Researcher: The target is an N-acetyltransferase from Halobacillus, with this sequence: MELKVQQIKPEQTYNLRHIILRPHQSFKACQYETDHDDNAFHIGAFHNDELVSVGSIYLESHPEFNKCKQYRLRAMATVEAFRNKGAGRAVVDFAEKIIKHHDGELLWCKGRTTVEEYYKKLGFKPFGEVFDYPPIGPHLIMYKKIQK

The starting binder is this nanobody: EVQLLESGGGLVQPGGSLRLSCAASGFYFKFLSMSWVRQAPGKGPEWVSGITALKGKTYYADSVQGRFTISRDNSKNTLYLQMNSLRAEDTAVYYCARVLGTIRELRNNLNYAASRGQGTLVTVSS

Predicted complex (target, then binder):
């Protein structure tokens, strides 16, 4: 399977965010204010001219980590037929190249515990304890150090 | 809100032509692959044609290859299907659909087609 991974405009991510992550919410709910920040980057993986996976990174520090240059990964979405076939890994690998180019040291995400094994397979490690926030549910922080 | 509104169907004789349109709103039409799906009376749905977002590559079911032409106008958020040399077997309700994945996956599994409209009826009869 051949994937072409590249930086894309935020508008190119919104269909997949809506379809996969927020199918019962308005299309505007998929559009984050920070998407247009100079320090936000959006990544897409394409198969035969069709976008199959997206992810976005934002210059954002988590208060529990050391004072280093950090990026937050958000809005990871992969079309069902391409899950577990390397598309998500390709997006994260490209994000790491961007972060490295900008002297970033850490990539982190916050999510429900149901995605923990997915991110572990992508090289993320858990940080701190699982915490519950009803009605949303149990959450954890995952992180990945960016090698120089 | 996602909306897809099909039009252009009607009654036509065998060998005739029709042009279907689908007006789309509530999503970024120009960044999403689109498809036509049809359902003949008493039968299951059938994929007809698809067109990609970026390069506009087109794909057709064998039953319509050479007779049907899919196109899109991103400035008008509109999908089209030009149907020529129509046959009785083309009689169906035609639906415009968003492709939830790739066109290749949709050809193999219609669960990757997201239609929202009422469709437009095409009847090919003497």
């Amino acid at each position: 399977m051949e994937l072409k991974v590249q930086q894309i405009k935020p508008e190119q991510t919104y269909n997949l965010r809506h379809i996969i992550l927020r199918p019962h919410q308005s299309f505007k709910a998929c559009q984050y204010e920070t998407d247009h920040d100079d320090n936000a980057f959006h990544i897409g993986a394409f198969h035969n001219d069709e976008l199959v996976s997206v992810g976005s990174i934002y210059l954002e520090s988590h208060p529990e980590f050391n004072k280093c240059k950090q990026y937050r990964l958000r809005a990871m979405a992969t079309v069902e037929a391409f899950r577990n076939k390397g598309a998500g890994r390709a997006v994260v690998d490209f994000a790491e190249k961007i972060i490295k180019h900008h002297d970033g040291e850490l990539l982190w995400c916050k999510g429900r515990t149901t995605v923990e094994e997915y991110y572990k397979k992508l090289g993320f490690k858990p940080f701190g304890e699982v915490f519950d926030y009803p009605p949303i549910g149990p959450h954890l922080i995952m992180y990945k150090k960016i090698q120089k | 809100e996602v909306q897809l509104l099909e039009s252009g169907g009607g009654l036509v004789q065998p060998g005739g032509s029709l042009r279907l349109s689908c007006a789309a709103s509530g999503f970024y039409f120009k960044f999403l692959s689109m498809s036509w799906v049809r359902q003949a009376p008493g039968k299951g749905p059938e994929w007809v044609s698809g067109i990609t977002a970026l390069k506009g590559k087109t794909y057709y079911a064998d039953s319509v290859q050479g007779r049907f032409t899919i196109s899109r106008d991103n400035s008008k958020n509109t999908l089209y299907l030009q149907m020529n040399s129509l046959r009785a077997e083309d009689t169906a309700v035609y639906y415009c659909a968003r492709v939830l994945g790739t066109i290749r996956e949709l050809r193999n599994n219609l669960n990757y087609a997201a239609s929202r409209g009422q469709g437009t009826l095409v009847t090919v009869s003497s």

Where does it sit?

Modeller: The site includes the target's helical residues E11, Q12, Y14, N15, I19, I20 and F27, along with E50 on a strand and a hydrophobic patch of V79, A81 and F82. All structures and binding effects here come from calculation, not experiment. Numbering runs sequentially along each chain, with no antibody scheme.

Researcher: What happens with binder mutations F to Y at position 27, L to T at 32 and T to K at 102?

Modeller: Predicted affinity decreases sharply. Originally, binder F27 lies against the target's own F27, L32 against target N15 and I19, and T102 against target E50 and F82. The variant cannot be placed reliably. More polar side chains may spoil these contacts, but no single mutation can be blamed.

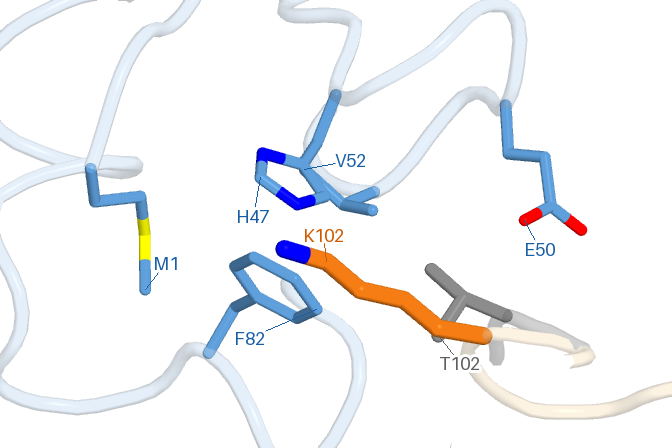
T to K at binder position 102, overlaid on the earlier pose, with the old side chain gray, the new orange, and target residues including H47, E50, V52 and F82 blue. Only one of the repeated predictions is pictured each time, with dashes for its possible hydrogen bonds; the text follows the consensus of the predictions, so the two can differ.

Researcher: And L to I at position 54 with T to S at 102?

Modeller: The calculation disfavors the pair. Binder I54 keeps leucine's contact with target F46 but loses D49, while S102 still meets target E50 and F82. Binder T52 and K55 lose their hydrogen bonds to D49, although K55 gains a salt bridge to it and E105 reaches target F82. These mixed changes leave the cause unclear.

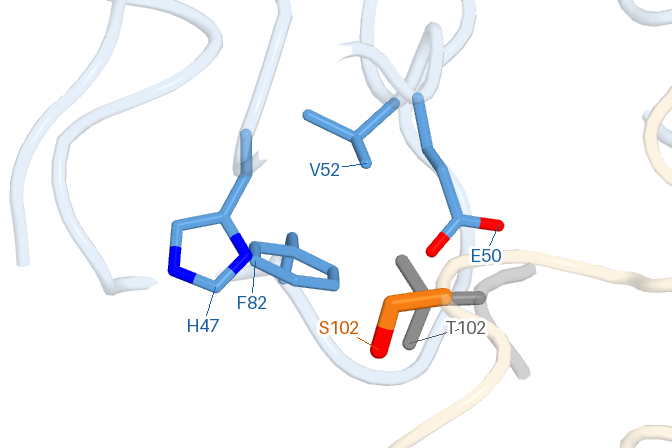
T to S at position 102, beside target H47, E50, V52 and F82.

Researcher: How about G to R at position 26, F to Y at 27 and Y to H at 112?

Modeller: Together they are predicted to be very harmful. In the starting design, binder G26 only grazes target F27, and Y112 grazes target E80 and A81. The variant has no dependable pose. Disturbing the contact between the two phenylalanines is a plausible cause, though tyrosine again comes with other mutations.

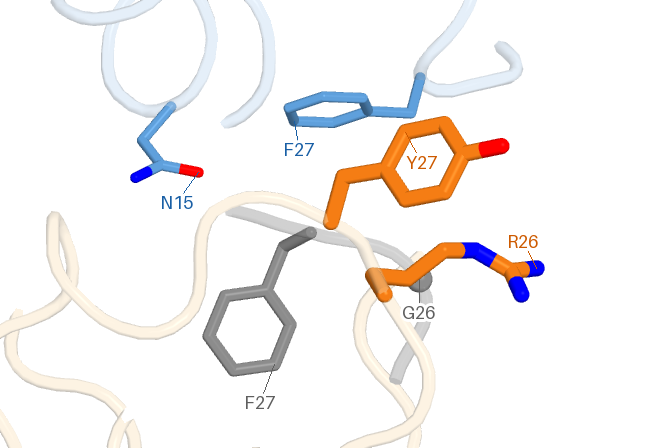
F to Y at position 27 and G to R at 26, overlaid on the earlier pose near target N15 and F27.

Researcher: What does S to K at position 33 do?

Modeller: It is strongly disfavored by the calculation. Binder S33 hydrogen-bonds to target E50, and with lysine no convincing arrangement emerges. A positive charge might seem to suit glutamate, but lysine is probably too long for a place where serine already reaches its partner.

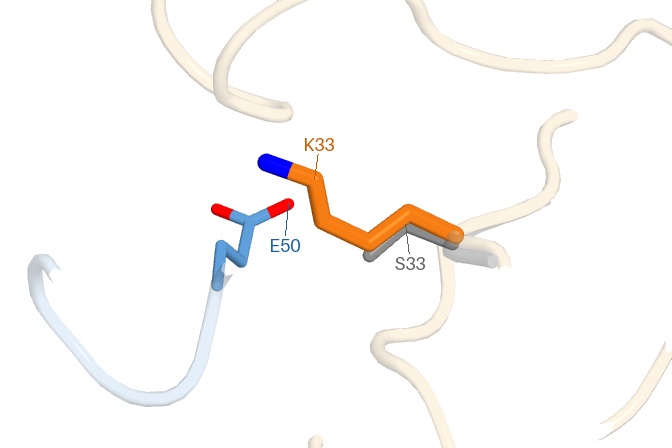
S to K at position 33, overlaid on the earlier pose beside target E50.

Researcher: And F to E at position 31?

Modeller: Predicted affinity decreases. The binder's ring rests against target E11 and Q12, whereas glutamate only brushes them and N15. Lost packing and a negative charge near E11 likely outweigh a new contact between binder E105 and target F82.

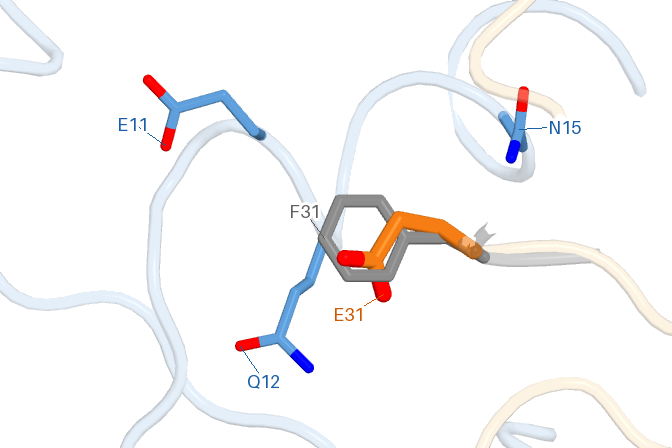
F to E at position 31, with target E11, Q12 and N15.

Researcher: What about F to M at position 27?

Modeller: That is predicted to be very harmful. The original ring contacts target F27, while the methionine variant has no trustworthy placement. Since this mutation comes alone, it suggests that hydrophobicity is insufficient here and that phenylalanine's flat, rigid shape matters.

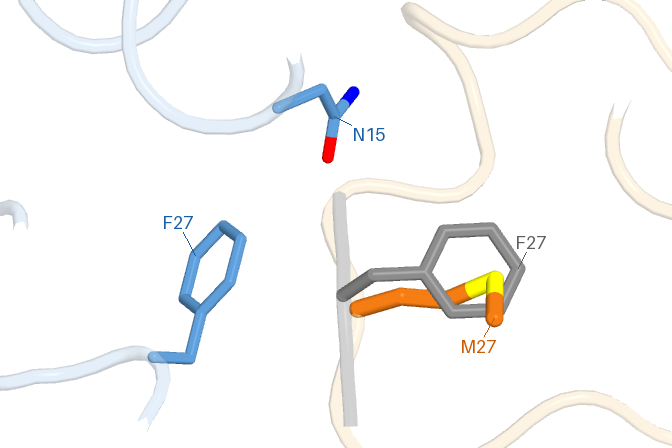
F to M at position 27, overlaid on the earlier pose near target N15 and F27.

Researcher: How does L to N at position 54 fare with E to L at 105?

Modeller: The calculation favors this variant, which replaces the starting design as the incumbent, the basis for further mutations. Binder E105 contacts target A81, and leucine covers both A81 and F82, plausibly a better match for that nonpolar patch. Binder N54 gives up target F46 and D49, and T52 and K55 also let go of D49. Those contacts appear dispensable here, but neither mutation can take sole credit.

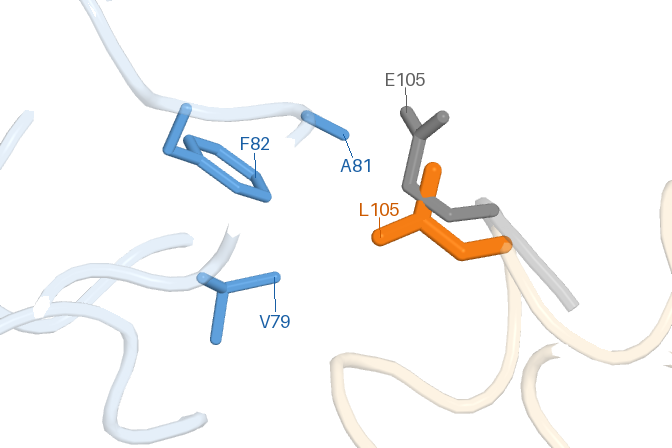
E to L at position 105, with target V79, A81 and F82.

Researcher: What follows from T to Y at position 52 and I to H at 103?

Modeller: A large decrease in predicted affinity. Binder Y52 touches target E50 as threonine does, but H103 loses both isoleucine's packing and its backbone hydrogen bond to E50. That loss may be decisive, despite new contacts from binder R98 to target I19 and from L100 to target I20 and V79. The bulkier Y52 could also contribute.

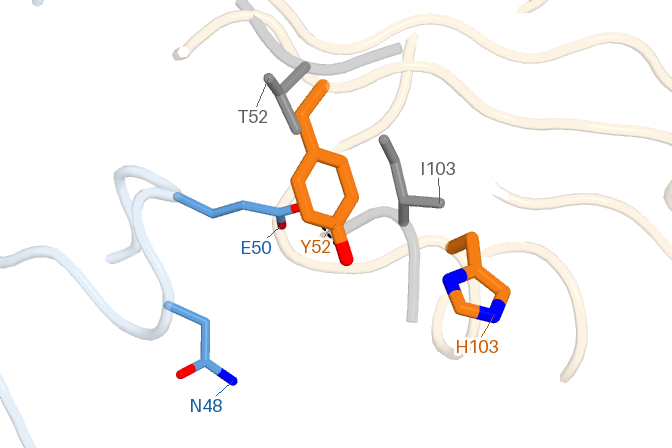
T to Y at position 52 and I to H at 103, with target N48 and E50.

Researcher: And S to R at position 33?

Modeller: The calculation heavily disfavors it. Where serine hydrogen-bonds to target E50, arginine leaves the complex without a credible pose. As with lysine, the likely lesson is that opposite charge cannot make up for excess size.

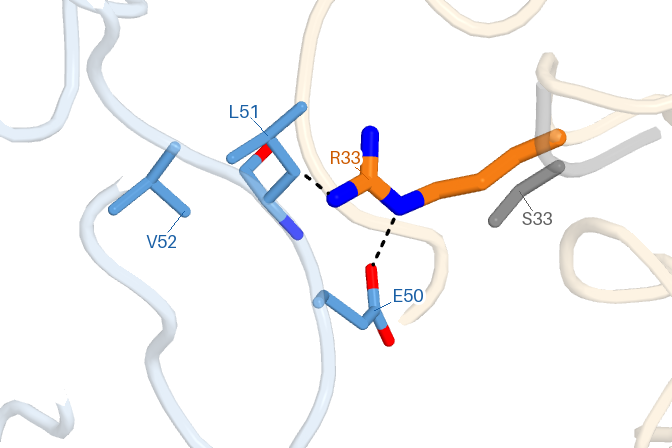
S to R at position 33, overlaid on the earlier pose near target E50, L51 and V52.

Researcher: What about L to N at position 110?

Modeller: It is predicted to be helpful and joins the incumbent. Neither side chain makes lasting contact with the target. Elsewhere, binder R98 gains target I19, and L100 gains target I20 and V79. The mutation may act indirectly, by changing how the binder's CDR3 loop settles against these hydrophobic residues.

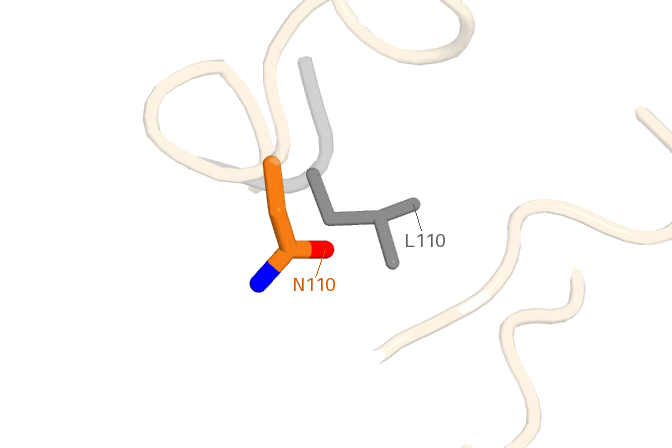
L to N at position 110, with no target residue near enough to show.

Researcher: And K to D at position 30, R to S at 104 and A to I at 113?

Modeller: Predicted affinity increases, so all three are carried forward. None of these positions consistently touches the target before or after, and binder L100 loses target V79. The contacts do not explain the gain or show which mutation matters.

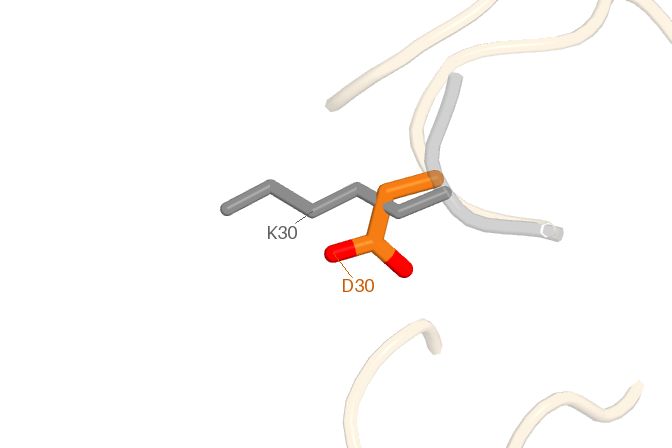
K to D at position 30, with no target residue within drawing range.

Researcher: How do F to A at position 27 and L to T at 100 fare?

Modeller: They are predicted to be very harmful. Binder A27 no longer holds target F27, and T100 keeps target I19 but loses I20. The hydrogen bonds from binder Y28 to target N15 and from S33 to target E50 also vanish, as does Y112's contact with target V79. New contacts, including binder V2 against target F27, apparently cannot compensate for shrinking two hydrophobic side chains, though each one's share is unknown.

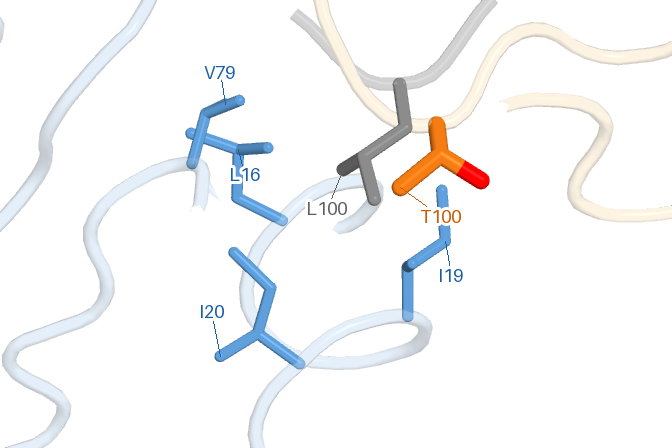
L to T at position 100, with target L16, I19, I20 and V79.

Researcher: What does G to L at position 101 do?

Modeller: It is disfavored by the calculation. Glycine skims target E50, L51 and V79, while leucine presses against E50, V79 and F82. Its neighbours rearrange: L100 trades target I20 for V79, T102 loses target F82, and the backbone hydrogen bond to E50 passes from binder I103 to T102. The added bulk seems to displace a loop that already fits.

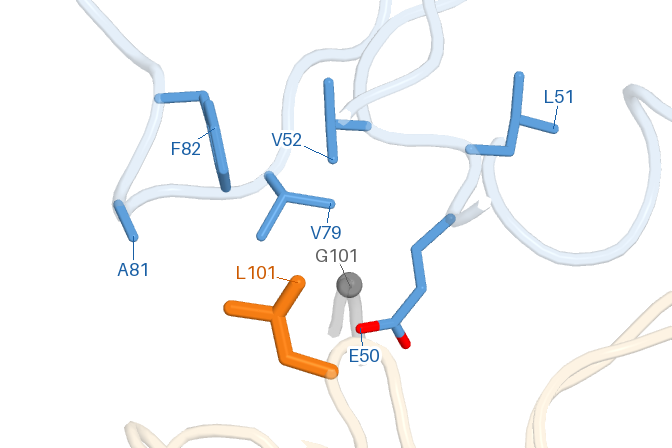
G to L at position 101, with target residues including E50, L51, V79 and F82.

Researcher: And Y to T at position 28?

Modeller: It is predicted to be harmless, with no clear gain, so the incumbent keeps tyrosine. Threonine gives up packing against target E11 and Y14, but retains target F27 and the backbone hydrogen bond to N15. It adds hydrogen bonds to N15 and the E11 backbone, while binder Y112 loses one to the backbone of target A81. The gains and losses may roughly cancel.

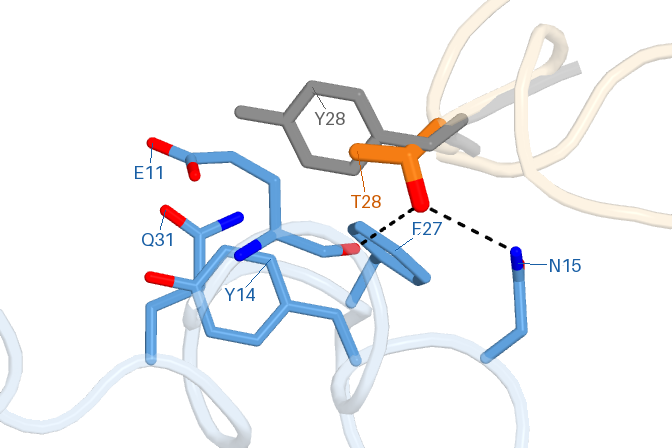
Y to T at position 28, with target E11, Y14, N15, F27 and Q31.

Researcher: What about G to I at position 26, R to I at 98 and G to M at 101?

Modeller: Predicted affinity decreases greatly. In the incumbent, both glycines lie at the edge of contact and binder R98 leans on target I19. The variant's placement is too uncertain to interpret. Crowding at 101 would fit the leucine result, but any of the three could be responsible.

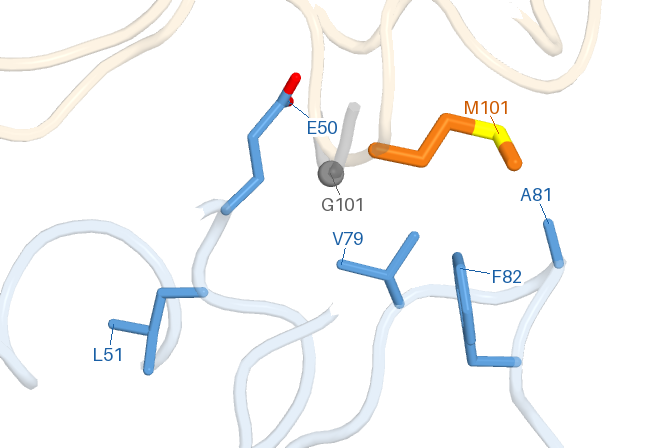
G to M at position 101, overlaid on the earlier pose near target E50, L51, V79, A81 and F82.

Researcher: Which design comes out best overall?

Modeller: The incumbent, which the calculation strongly favors over the start. It carries K to D at position 30, L to N at 54, R to S at 104, E to L at 105, L to N at 110 and A to I at 113, and its interface is modelled with confidence.

Its sequence is: EVQLLESGGGLVQPGGSLRLSCAASGFYFDFLSMSWVRQAPGKGPEWVSGITANKGKTYYADSVQGRFTISRDNSKNTLYLQMNSLRAEDTAVYYCARVLGTISLLRNNNNYIASRGQGTLVTVSS

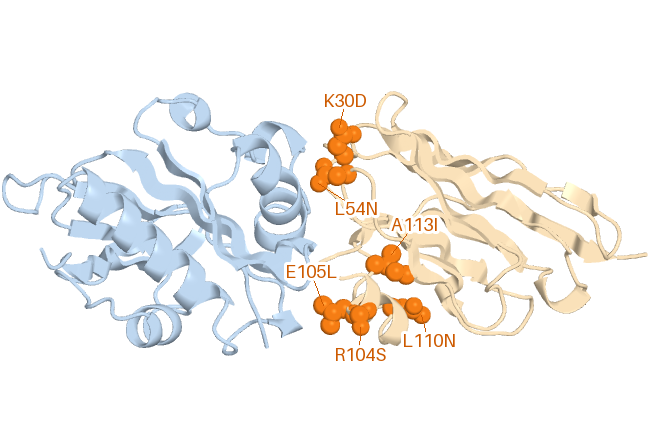
The whole final complex, with the target pale blue, the binder pale orange and side chains that differ from the start as orange spheres.

Researcher: So what does this target want from a binder?

Modeller: In CDR1, the predictions favor phenylalanine at 27 against target F27, phenylalanine at 31 against target E11 and Q12, and a small hydrogen-bonding serine at 33 facing target E50. Position 28 accepts tyrosine or threonine, both of which keep the backbone bond to target N15.

In CDR3, the favored design covers hydrophobic surface: binder R98, L100 and A114 meet target I19, while T102, L105 and Y112 share the patch of V79, A81 and F82. Binder T52, T102 and the backbone of I103 also engage target E50. Away from the interface, asparagine is preferred to leucine at 110.

The predictions argue against long, positive side chains at 33, methionine at 27, glutamate at 31 and bulk in place of glycine at 101.